# Mutating a nanobody against a thioredoxin-like fold protein

Our target was a thioredoxin-like fold domain-containing protein from Alphaproteobacteria: MINVKIYCMKTHREYENVYMVIDDVLKRSRLEYRIERVTEPEELYRRRILFQPHIVINNRVVFARRCPLREEAEEILRKMKLIK

Our starting binder was this nanobody: QVQLVESGGGSVQAGGSLRLSCAASGNISDFNMVGWFRQAPGKEREGVAALTVFNGGTYYADSVKGRFTVSLDNAKNTVYLQMNSLKPEDTALYYCAASNILTSSGRLYPEDVKYWGQGTQVTVSA

Backbone model:
Amino acid sequence: MINVKIYCMKTHREYENVYMVIDDVLKRSRLEYRIERVTEPEELYRRRILFQPHIVINNRVVFARRCPLREEAEEILRKMKLIK
Amino acid sequence: QVQLVESGGGSVQAGGSLRLSCAASGNISDFNMVGWFRQAPGKEREGVAALTVFNGGTYYADSVKGRFTVSLDNAKNTVYLQMNSLKPEDTALYYCAASNILTSSGRLYPEDVKYWGQGTQVTVSA
């Protein structure tokens, strides 16, 4: 099971880009995955998230401040042994 | 903060059709998934249909595949469930649901639902 949390306020334009990149790479995995959008300012503040989008995969922060490139997402997920 | 209000329920004879509507007070495009659950008396609430908001992907329970269609009208901020070829077994209270979680299967799970509607009754007589 791959758990993704995207910390990004509702109006932030990069949410859709991050979602598309992560979903596209994870579709090739044989593992089930879940992508949660965390939009509440209180939750971002509680976790001390200063910049967005802030992306957590299986409790590990993998990207902050920007949408990853497809190749960057593939490399990180491969290093985490979540995709081949 | 967001309210979901179902309508369109009622009584119909087997083989008939009904269209359920779910109007949202907030922007429906702010959710990852929306969908429909149902609960018959004495049974657990079960997922019926789900729609992934961003891409329009759909998921249906096996018991309703080919008969039910979930759709979204962004302009009206409303989710629909078209129910055709209704059977007595479809008799239940139908709930609209919305979630900030997208799953790889496209299935909407009750534990992931952030907002529930109050339900609309559908009764199918033989």

The site combined a strand, target Tyr33 to Arg37, with a helix bearing target Glu16, Tyr19 and Met20. The binder's CDR3 loop paired with the strand, backbone to backbone, CDR1 reached it too, and CDR2 rested on the helix. Salt bridges joined binder Asp30, Asp112 and Lys114 to target Lys10, Arg34 and Glu40, respectively.

Every structure and binding effect here was computed, and none was measured. Numbering is sequential along each chain, without an antibody scheme. Residues are the binder's unless I assign them to the target.

## Phenylalanine in place of Asn32

Asn32, in CDR1, began with a hydrogen bond to the backbone of target Ile35. With phenylalanine introduced, predicted affinity rose, and this variant became the running best. The ring lay against target Tyr19, Ile35 and Arg37, while Leu102 gained contact with target Asp23. Covering that patch between helix and strand probably outweighed the lost bond.

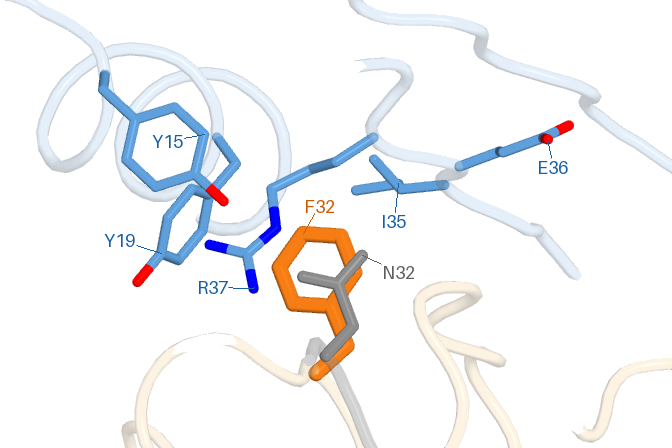
Phenylalanine (new, orange) in place of Asn32 (old, gray), with target Tyr19, Ile35 and Arg37 (blue). Only one of the repeated predictions is pictured each time, with dashes for its possible hydrogen bonds; the description keeps to bonds found in a majority of the models.

## Arginine in place of Tyr109, serine in place of Glu111

Neither original CDR3 residue had a lasting contact with the target. For predicted binding, the pair was beneficial, and both mutations entered the running best. The replacements made no lasting contact either, so the interface did not explain the gain, and we could not credit either alone.

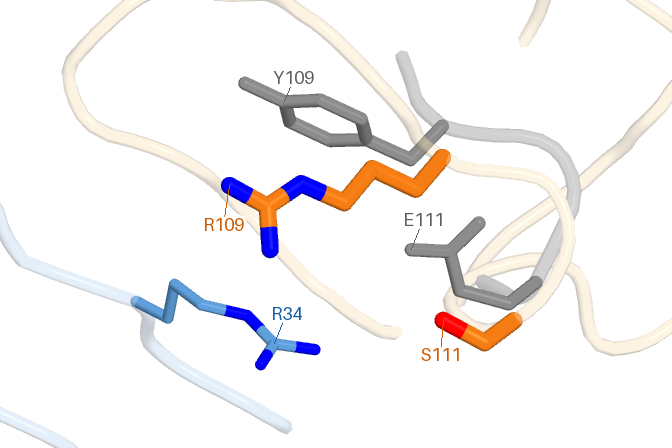
Arginine and serine in place of Tyr109 and Glu111, with target Arg34.

## Asparagine in place of Phe32

This reversal removed the ring from target Tyr19, Ile35 and Arg37. The bottom line was much poorer predicted binding. Asparagine recovered its bond to the backbone of target Ile35 and touched target Arg37, but in this setting it apparently could not replace the ring's broad nonpolar surface.

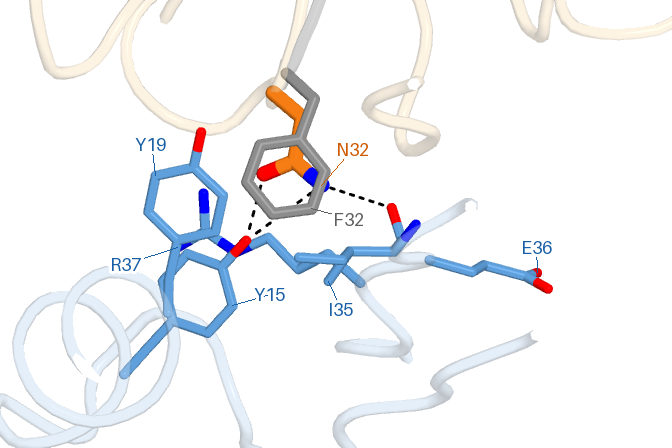
Asparagine in place of Phe32, with target Tyr19, Ile35 and Arg37.

## Leucine in place of Phe32, tryptophan in place of Phe54, asparagine in place of Thr103

Phe32 spanned helix and strand, Phe54 in CDR2 touched target Tyr19, and Thr103 in CDR3 touched target Arg34. When these mutations were applied, predicted binding went down. Tryptophan added target Met20 and a hydrogen bond to target Asp23, but leucine lost target Tyr19 and asparagine only grazed the strand. Those losses may have outweighed the gains.

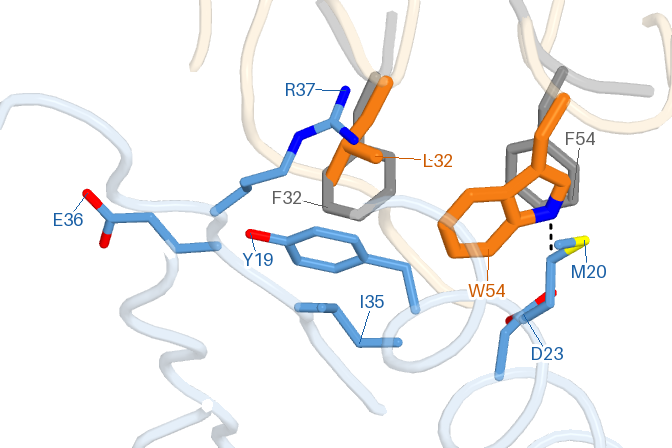
Leucine and tryptophan in place of Phe32 and Phe54, with target Tyr19 and Asp23.

## Leucine in place of Asn100

Asn100, in CDR3, paired its backbone with that of target Arg37. With leucine introduced, predicted affinity fell sharply. The backbone bond survived, leaving no clear explanation in the contacts. Perhaps a greasy side chain was poorly suited to this charged end of the strand.

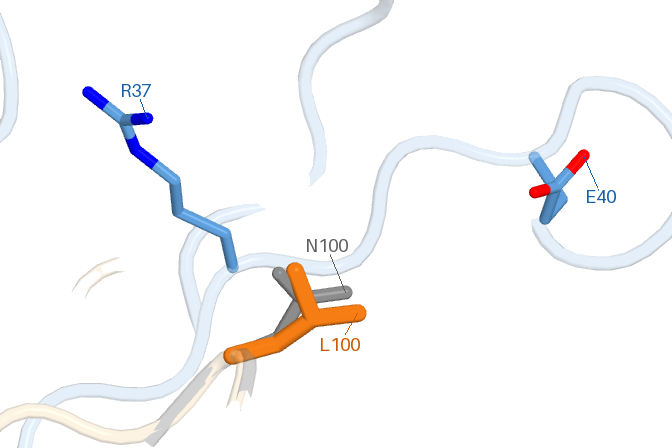
Leucine in place of Asn100, with target Arg37 and Glu40.

## Asparagine in place of Phe32, tyrosine in place of Arg109

Phe32 covered target Tyr19, Ile35 and Arg37, while Arg109 had no regular partner. For predicted binding, this pair was strongly detrimental. Asparagine engaged only target Arg37, Asp30 lost its backbone bond to that residue, and Leu102 shifted from target Asp23 to target Tyr19. Tyrosine merely brushed target Arg34. Losing the ring, already costly alone, was the likely cause.

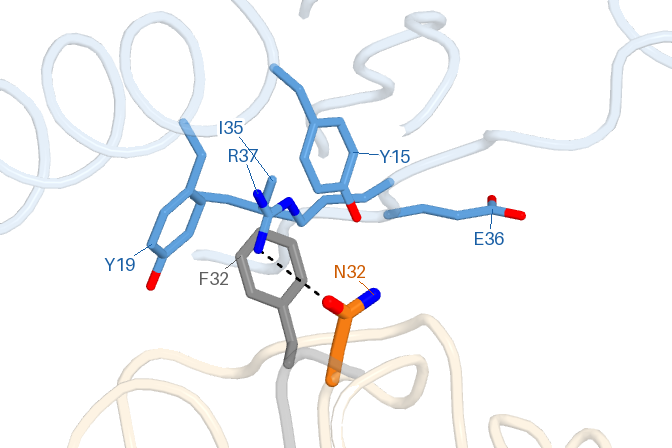
Asparagine in place of Phe32, with target Tyr19 and Arg37.

## Histidine in place of Ser29

Ser29, in CDR1, had no persistent target contact. The bottom line on histidine was essentially unaffected predicted binding, so the running best kept serine. The new ring just skimmed target Arg37, probably too lightly to matter.

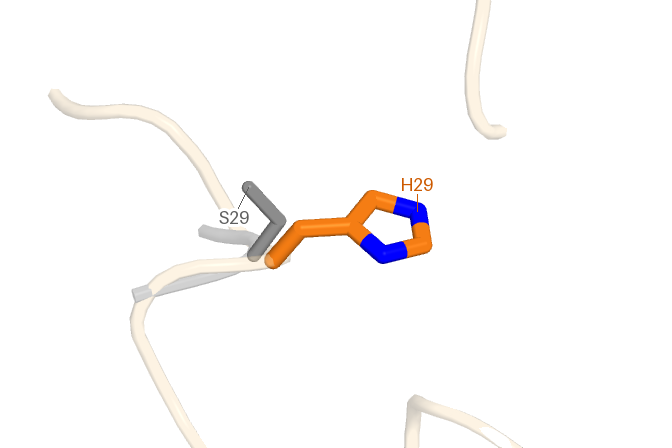
Histidine in place of Ser29, with no target residue close enough to draw.

## Isoleucine in place of Leu102

Leu102, in CDR3, touched target Asp23 and Ile35 and paired with the latter's backbone. When isoleucine was substituted, predicted binding went far down. The backbone bond held, but the side chain moved onto target Tyr19, which Phe32 left for target Tyr15 and Glu36. Branching closer to the backbone may have disturbed how these binder residues shared the space.

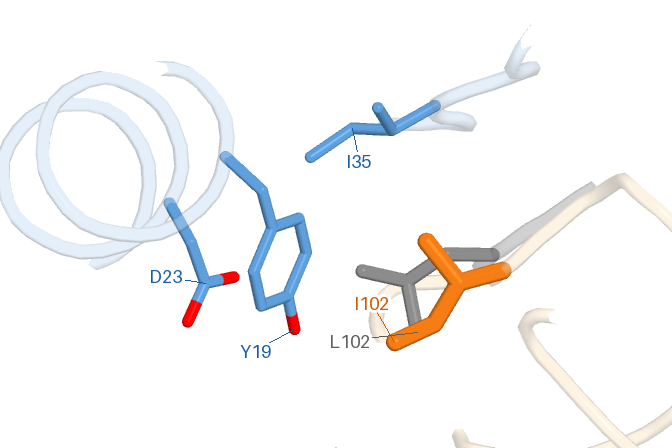
Isoleucine in place of Leu102, with target Tyr19, Asp23 and Ile35.

## Tyrosine in place of Ser29, proline in place of Phe32, phenylalanine in place of Ile101

Ser29 was unengaged, Phe32 bridged helix and strand, and Ile101 lay across target Arg34 and Glu36. With these mutations introduced, predicted affinity fell steeply. Tyrosine reached target His12 and phenylalanine kept Ile101's partners, but proline touched only target Tyr15, and Asp30 lost its salt bridge. Proline's constrained backbone may have reshaped CDR1, though its effect was not isolated.

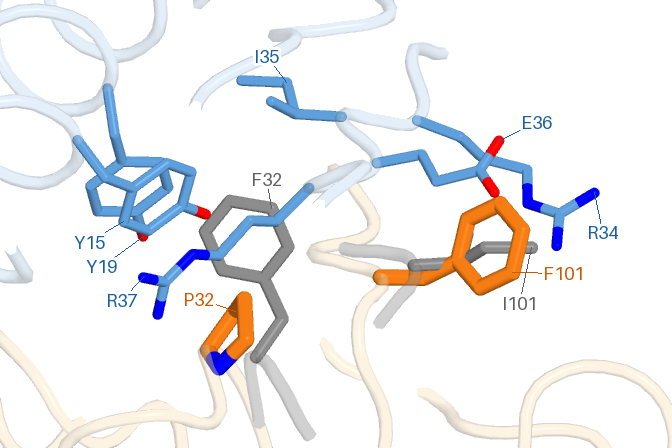
Proline and phenylalanine in place of Phe32 and Ile101, with target Tyr15, Arg34 and Glu36.

## Tyrosine in place of Phe32, lysine in place of Asn100

Both original residues met target Arg37, Phe32 through packing and Asn100 through its backbone. For predicted binding, the pair was severely detrimental. Yet tyrosine kept the ring's partners, and lysine added a hydrogen bond to target Thr39 and a salt bridge to target Glu40. The cost may have lain elsewhere: Asp30 lost its bond to target Arg37, and Leu102 left target Asp23.

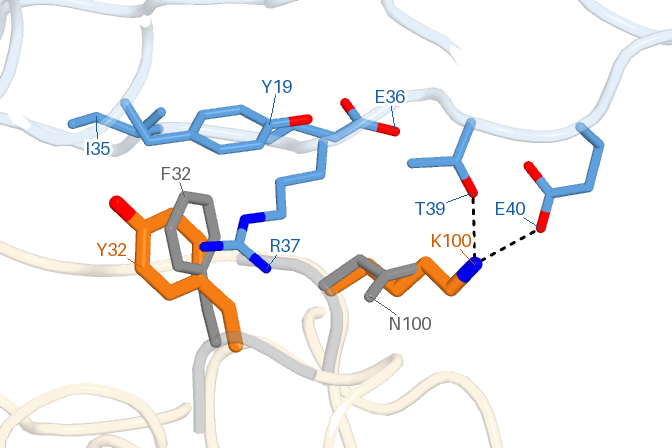
Tyrosine and lysine in place of Phe32 and Asn100, with target Tyr19, Thr39 and Glu40.

## Asparagine in place of Phe32, alanine in place of Leu102, tyrosine in place of Arg109

Phe32 and Leu102 both touched target Ile35 and the helix, while Arg109 had no stable partner. The bottom line was improved predicted binding, and this variant became the running best.

Alanine kept the backbone pairing and settled against target Tyr19. Asparagine nestled against target Tyr15 and Tyr19, hydrogen-bonding to the former and to the backbone of target Ile35. Phe54 gained target Tyr15 and Glu16, and Asn55 gained target Met20, although Asp30 lost its salt bridge and backbone bond.

Remember that the other two mutations together had fared much worse, so alanine made the difference in this background. Its small side chain probably let CDR1 and CDR2 fit more closely around the helix.

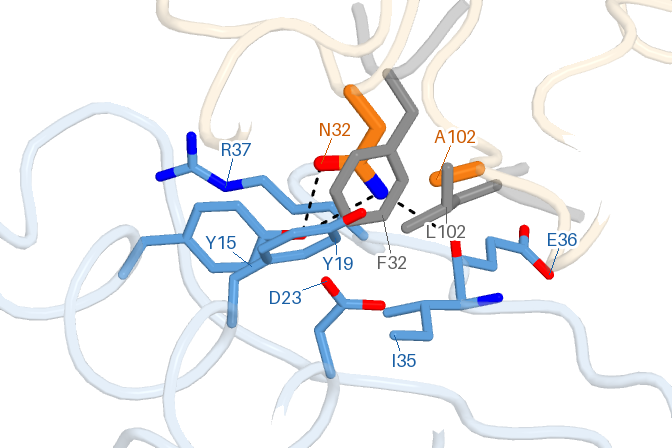
Asparagine and alanine in place of Phe32 and Leu102, with target Tyr15, Tyr19 and Ile35.

## Tyrosine in place of Asp30, phenylalanine in place of Asn55, lysine in place of Ser104

Asp30 touched target Lys10, Asn55 hydrogen-bonded to target Asp23, and Ser104 bonded to the backbone of target Tyr33. When these mutations were applied, predicted binding dropped steeply. Tyrosine moved to target His12, phenylalanine lay on target Tyr19 and Met20, and lysine reached the backbone of target Ser29 and Leu31. These contacts apparently could not replace the side-chain hydrogen bonds of Asn55 and Ser104.

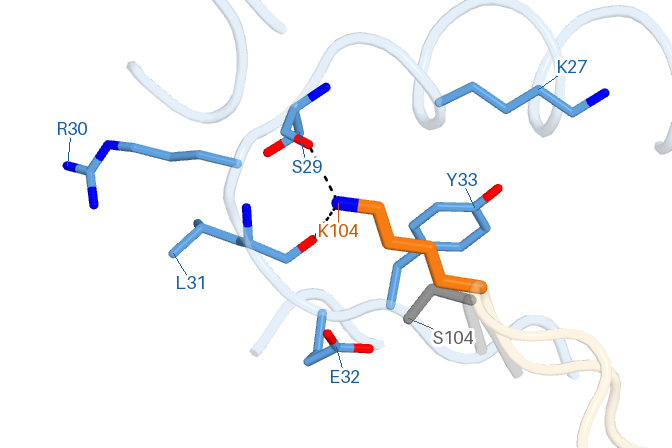
Lysine in place of Ser104, with target Ser29, Leu31 and Tyr33.

## Alanine in place of Asp30, glycine in place of Asn32

Asp30 rested on target Lys10, and Asn32 linked target Tyr15, Tyr19 and Ile35. With both trimmed back, predicted affinity fell sharply. Alanine scarcely reached target His12, glycine held nothing consistently, and Asn55 lost target Met20 and Asp23. Stripping CDR1 seemed to loosen CDR2 as well.

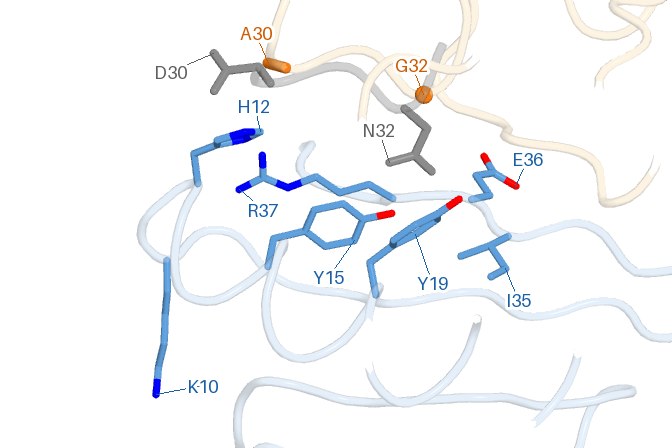
Alanine and glycine in place of Asp30 and Asn32, with target Lys10, His12 and Tyr15.

## Tryptophan in place of Asn32, serine in place of Ile101, asparagine in place of Asp112

Asn32 sat between helix and strand, Ile101 covered target Arg34 and Glu36, and Asp112 paired with that arginine's charge. For predicted binding, this combination was highly detrimental. The binder could not be placed reliably, so its contacts were unknown. Crowding, lost packing and lost charge pairing were all possible causes.

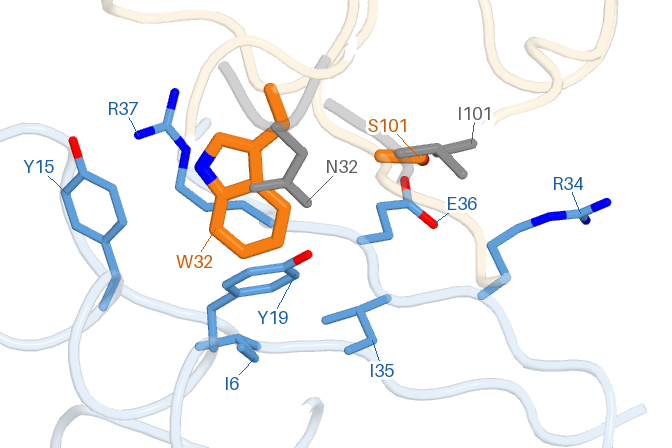
Tryptophan and serine in place of Asn32 and Ile101, with target Tyr15, Arg34 and Glu36.

## Leucine in place of Phe54, aspartate in place of Ser104

Phe54 covered target Tyr15, Glu16 and Tyr19, and Ser104 met target Glu32 and Tyr33. The bottom line was far poorer predicted binding. Both replacements kept those partners, but Asn32 lost target Tyr19 and Asn55 lost target Met20. Leucine may have supported its neighbors less well, or target Glu32 may have repelled the aspartate.

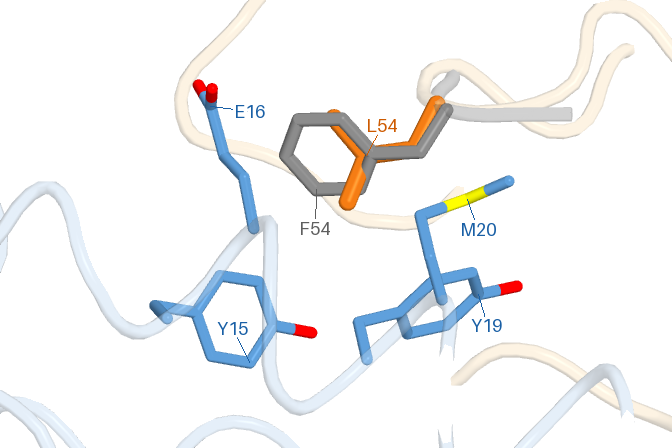
Leucine in place of Phe54, with target Tyr15, Glu16 and Tyr19.

## Proline in place of Phe54, serine in place of Thr103, valine in place of Asp112

Phe54 lay along the helix, Thr103 brushed the strand, and Asp112 formed a salt bridge with target Arg34. When these mutations were applied, predicted binding went down. Proline retained only target Tyr19, serine changed little, and valine gave up the salt bridge. Reduced helix coverage and lost charge pairing plausibly both contributed.

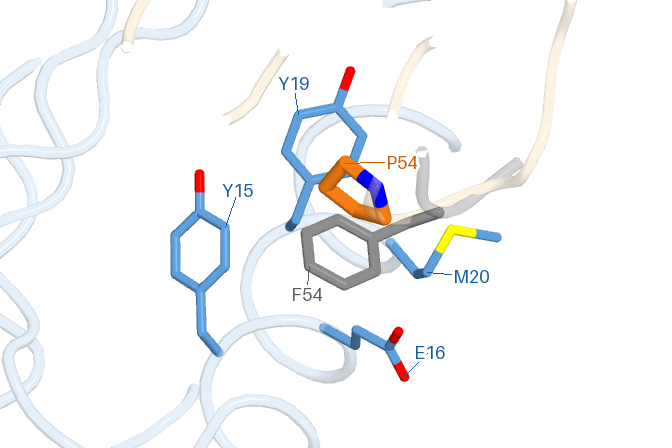
Proline in place of Phe54, with target Tyr15, Glu16 and Tyr19.

## Lysine in place of Phe54, valine in place of Ser104

Phe54 met the target helix's tyrosines, and Ser104's hydroxyl bonded to the backbone of target Tyr33. With these mutations introduced, predicted affinity fell heavily. No dependable arrangement of the complex emerged, so I could only suspect the loss of both ring and hydroxyl.

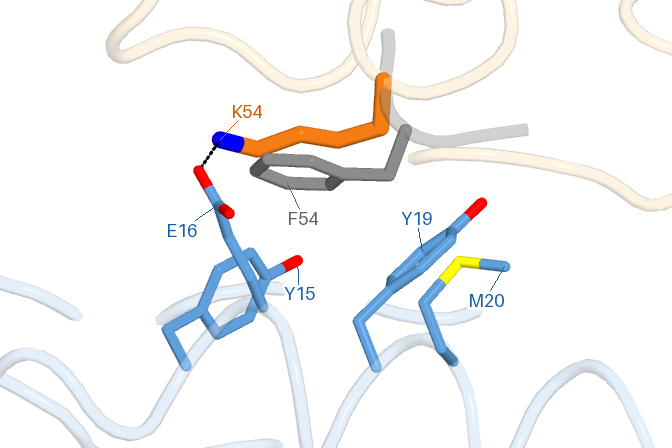
Lysine in place of Phe54, with target Tyr15, Glu16 and Tyr19.

## Arginine in place of Thr52, glutamate in place of Asn100, leucine in place of Ile101

Thr52, in CDR2, grazed target Tyr19, Asn100 paired with target Arg37, and Ile101 covered target Arg34 and Glu36. For predicted binding, the set was detrimental. Arginine formed a salt bridge with target Asp23, and leucine kept isoleucine's partners. Glutamate bonded to target Thr39 but sat near target Glu40, where repulsion may have outweighed the gains.

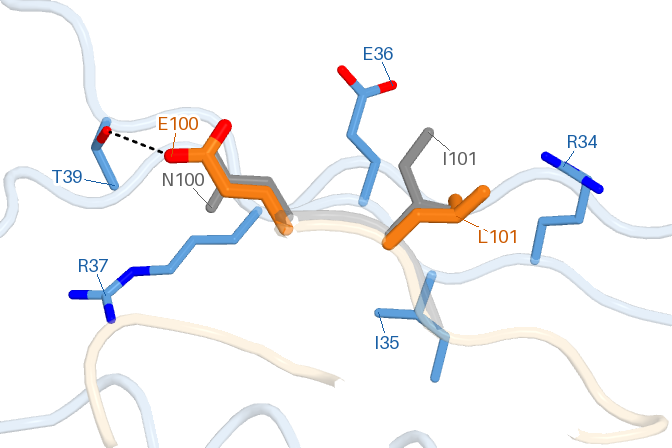
Glutamate and leucine in place of Asn100 and Ile101, with target Arg34, Arg37 and Thr39.

## Aspartate in place of Asn32, isoleucine in place of Thr52

Asn32 hydrogen-bonded to target Tyr15 and Ile35, while Thr52 lightly touched target Tyr19. The bottom line was much poorer predicted binding. Isoleucine remained marginal, aspartate made only glancing contacts, and Asn55 lost its bond to target Asp23. Aspartate lacks asparagine's hydrogen-bond donor and carries a charge that is costly to bury, which probably mattered here.

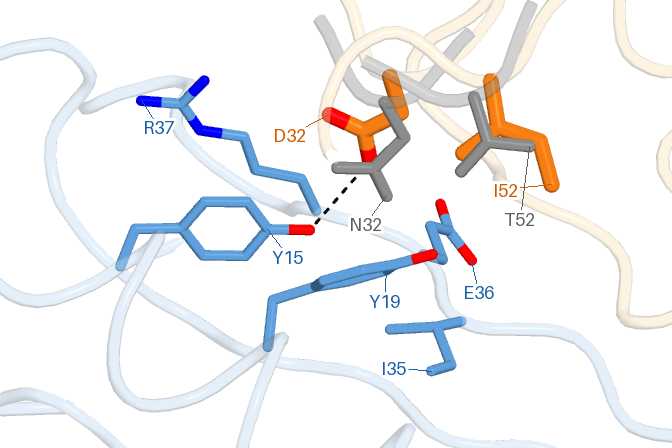
Aspartate and isoleucine in place of Asn32 and Thr52, with target Tyr15, Tyr19 and Ile35.

## The overall best and what the predictions favored

The overall best design was: QVQLVESGGGSVQAGGSLRLSCAASGNISDFNMVGWFRQAPGKEREGVAALTVFNGGTYYADSVKGRFTVSLDNAKNTVYLQMNSLKPEDTALYYCAASNIATSSGRLYPSDVKYWGQGTQVTVSA

Its predicted binding was far better than the start's, with a confidently modelled interface. Only alanine in place of Leu102 and serine in place of Glu111 remained, since positions 32 and 109 had reverted.

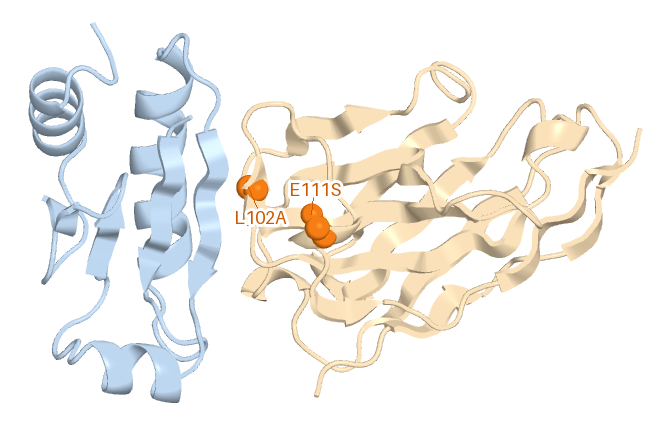
The final complex, with the target pale blue, the binder pale orange and side chains differing from the start as orange spheres.

So what did this target want? Along its strand, the predictions favored backbone pairing through binder positions 100, 102 and 104, with neutral, polar asparagine at 100, nonpolar isoleucine at 101 and a small hydroxyl side chain at 104. Asp112 and Lys114 complemented target Arg34 and Glu40. At the helix, they favored an aromatic Phe54 and a hydrogen-bonding Asn55. Several of these positions changed only in combinations, so their individual roles remained inferences.

Above all, the predictions favored choosing positions 32 and 102 together: phenylalanine with leucine or, better, asparagine with alanine. They disfavored isoleucine at 102, leucine at 100, and combinations that removed the ring at 54, the hydroxyl at 104 or the charge at 112. New hydrogen bonds and salt bridges were no guarantee of better predicted binding.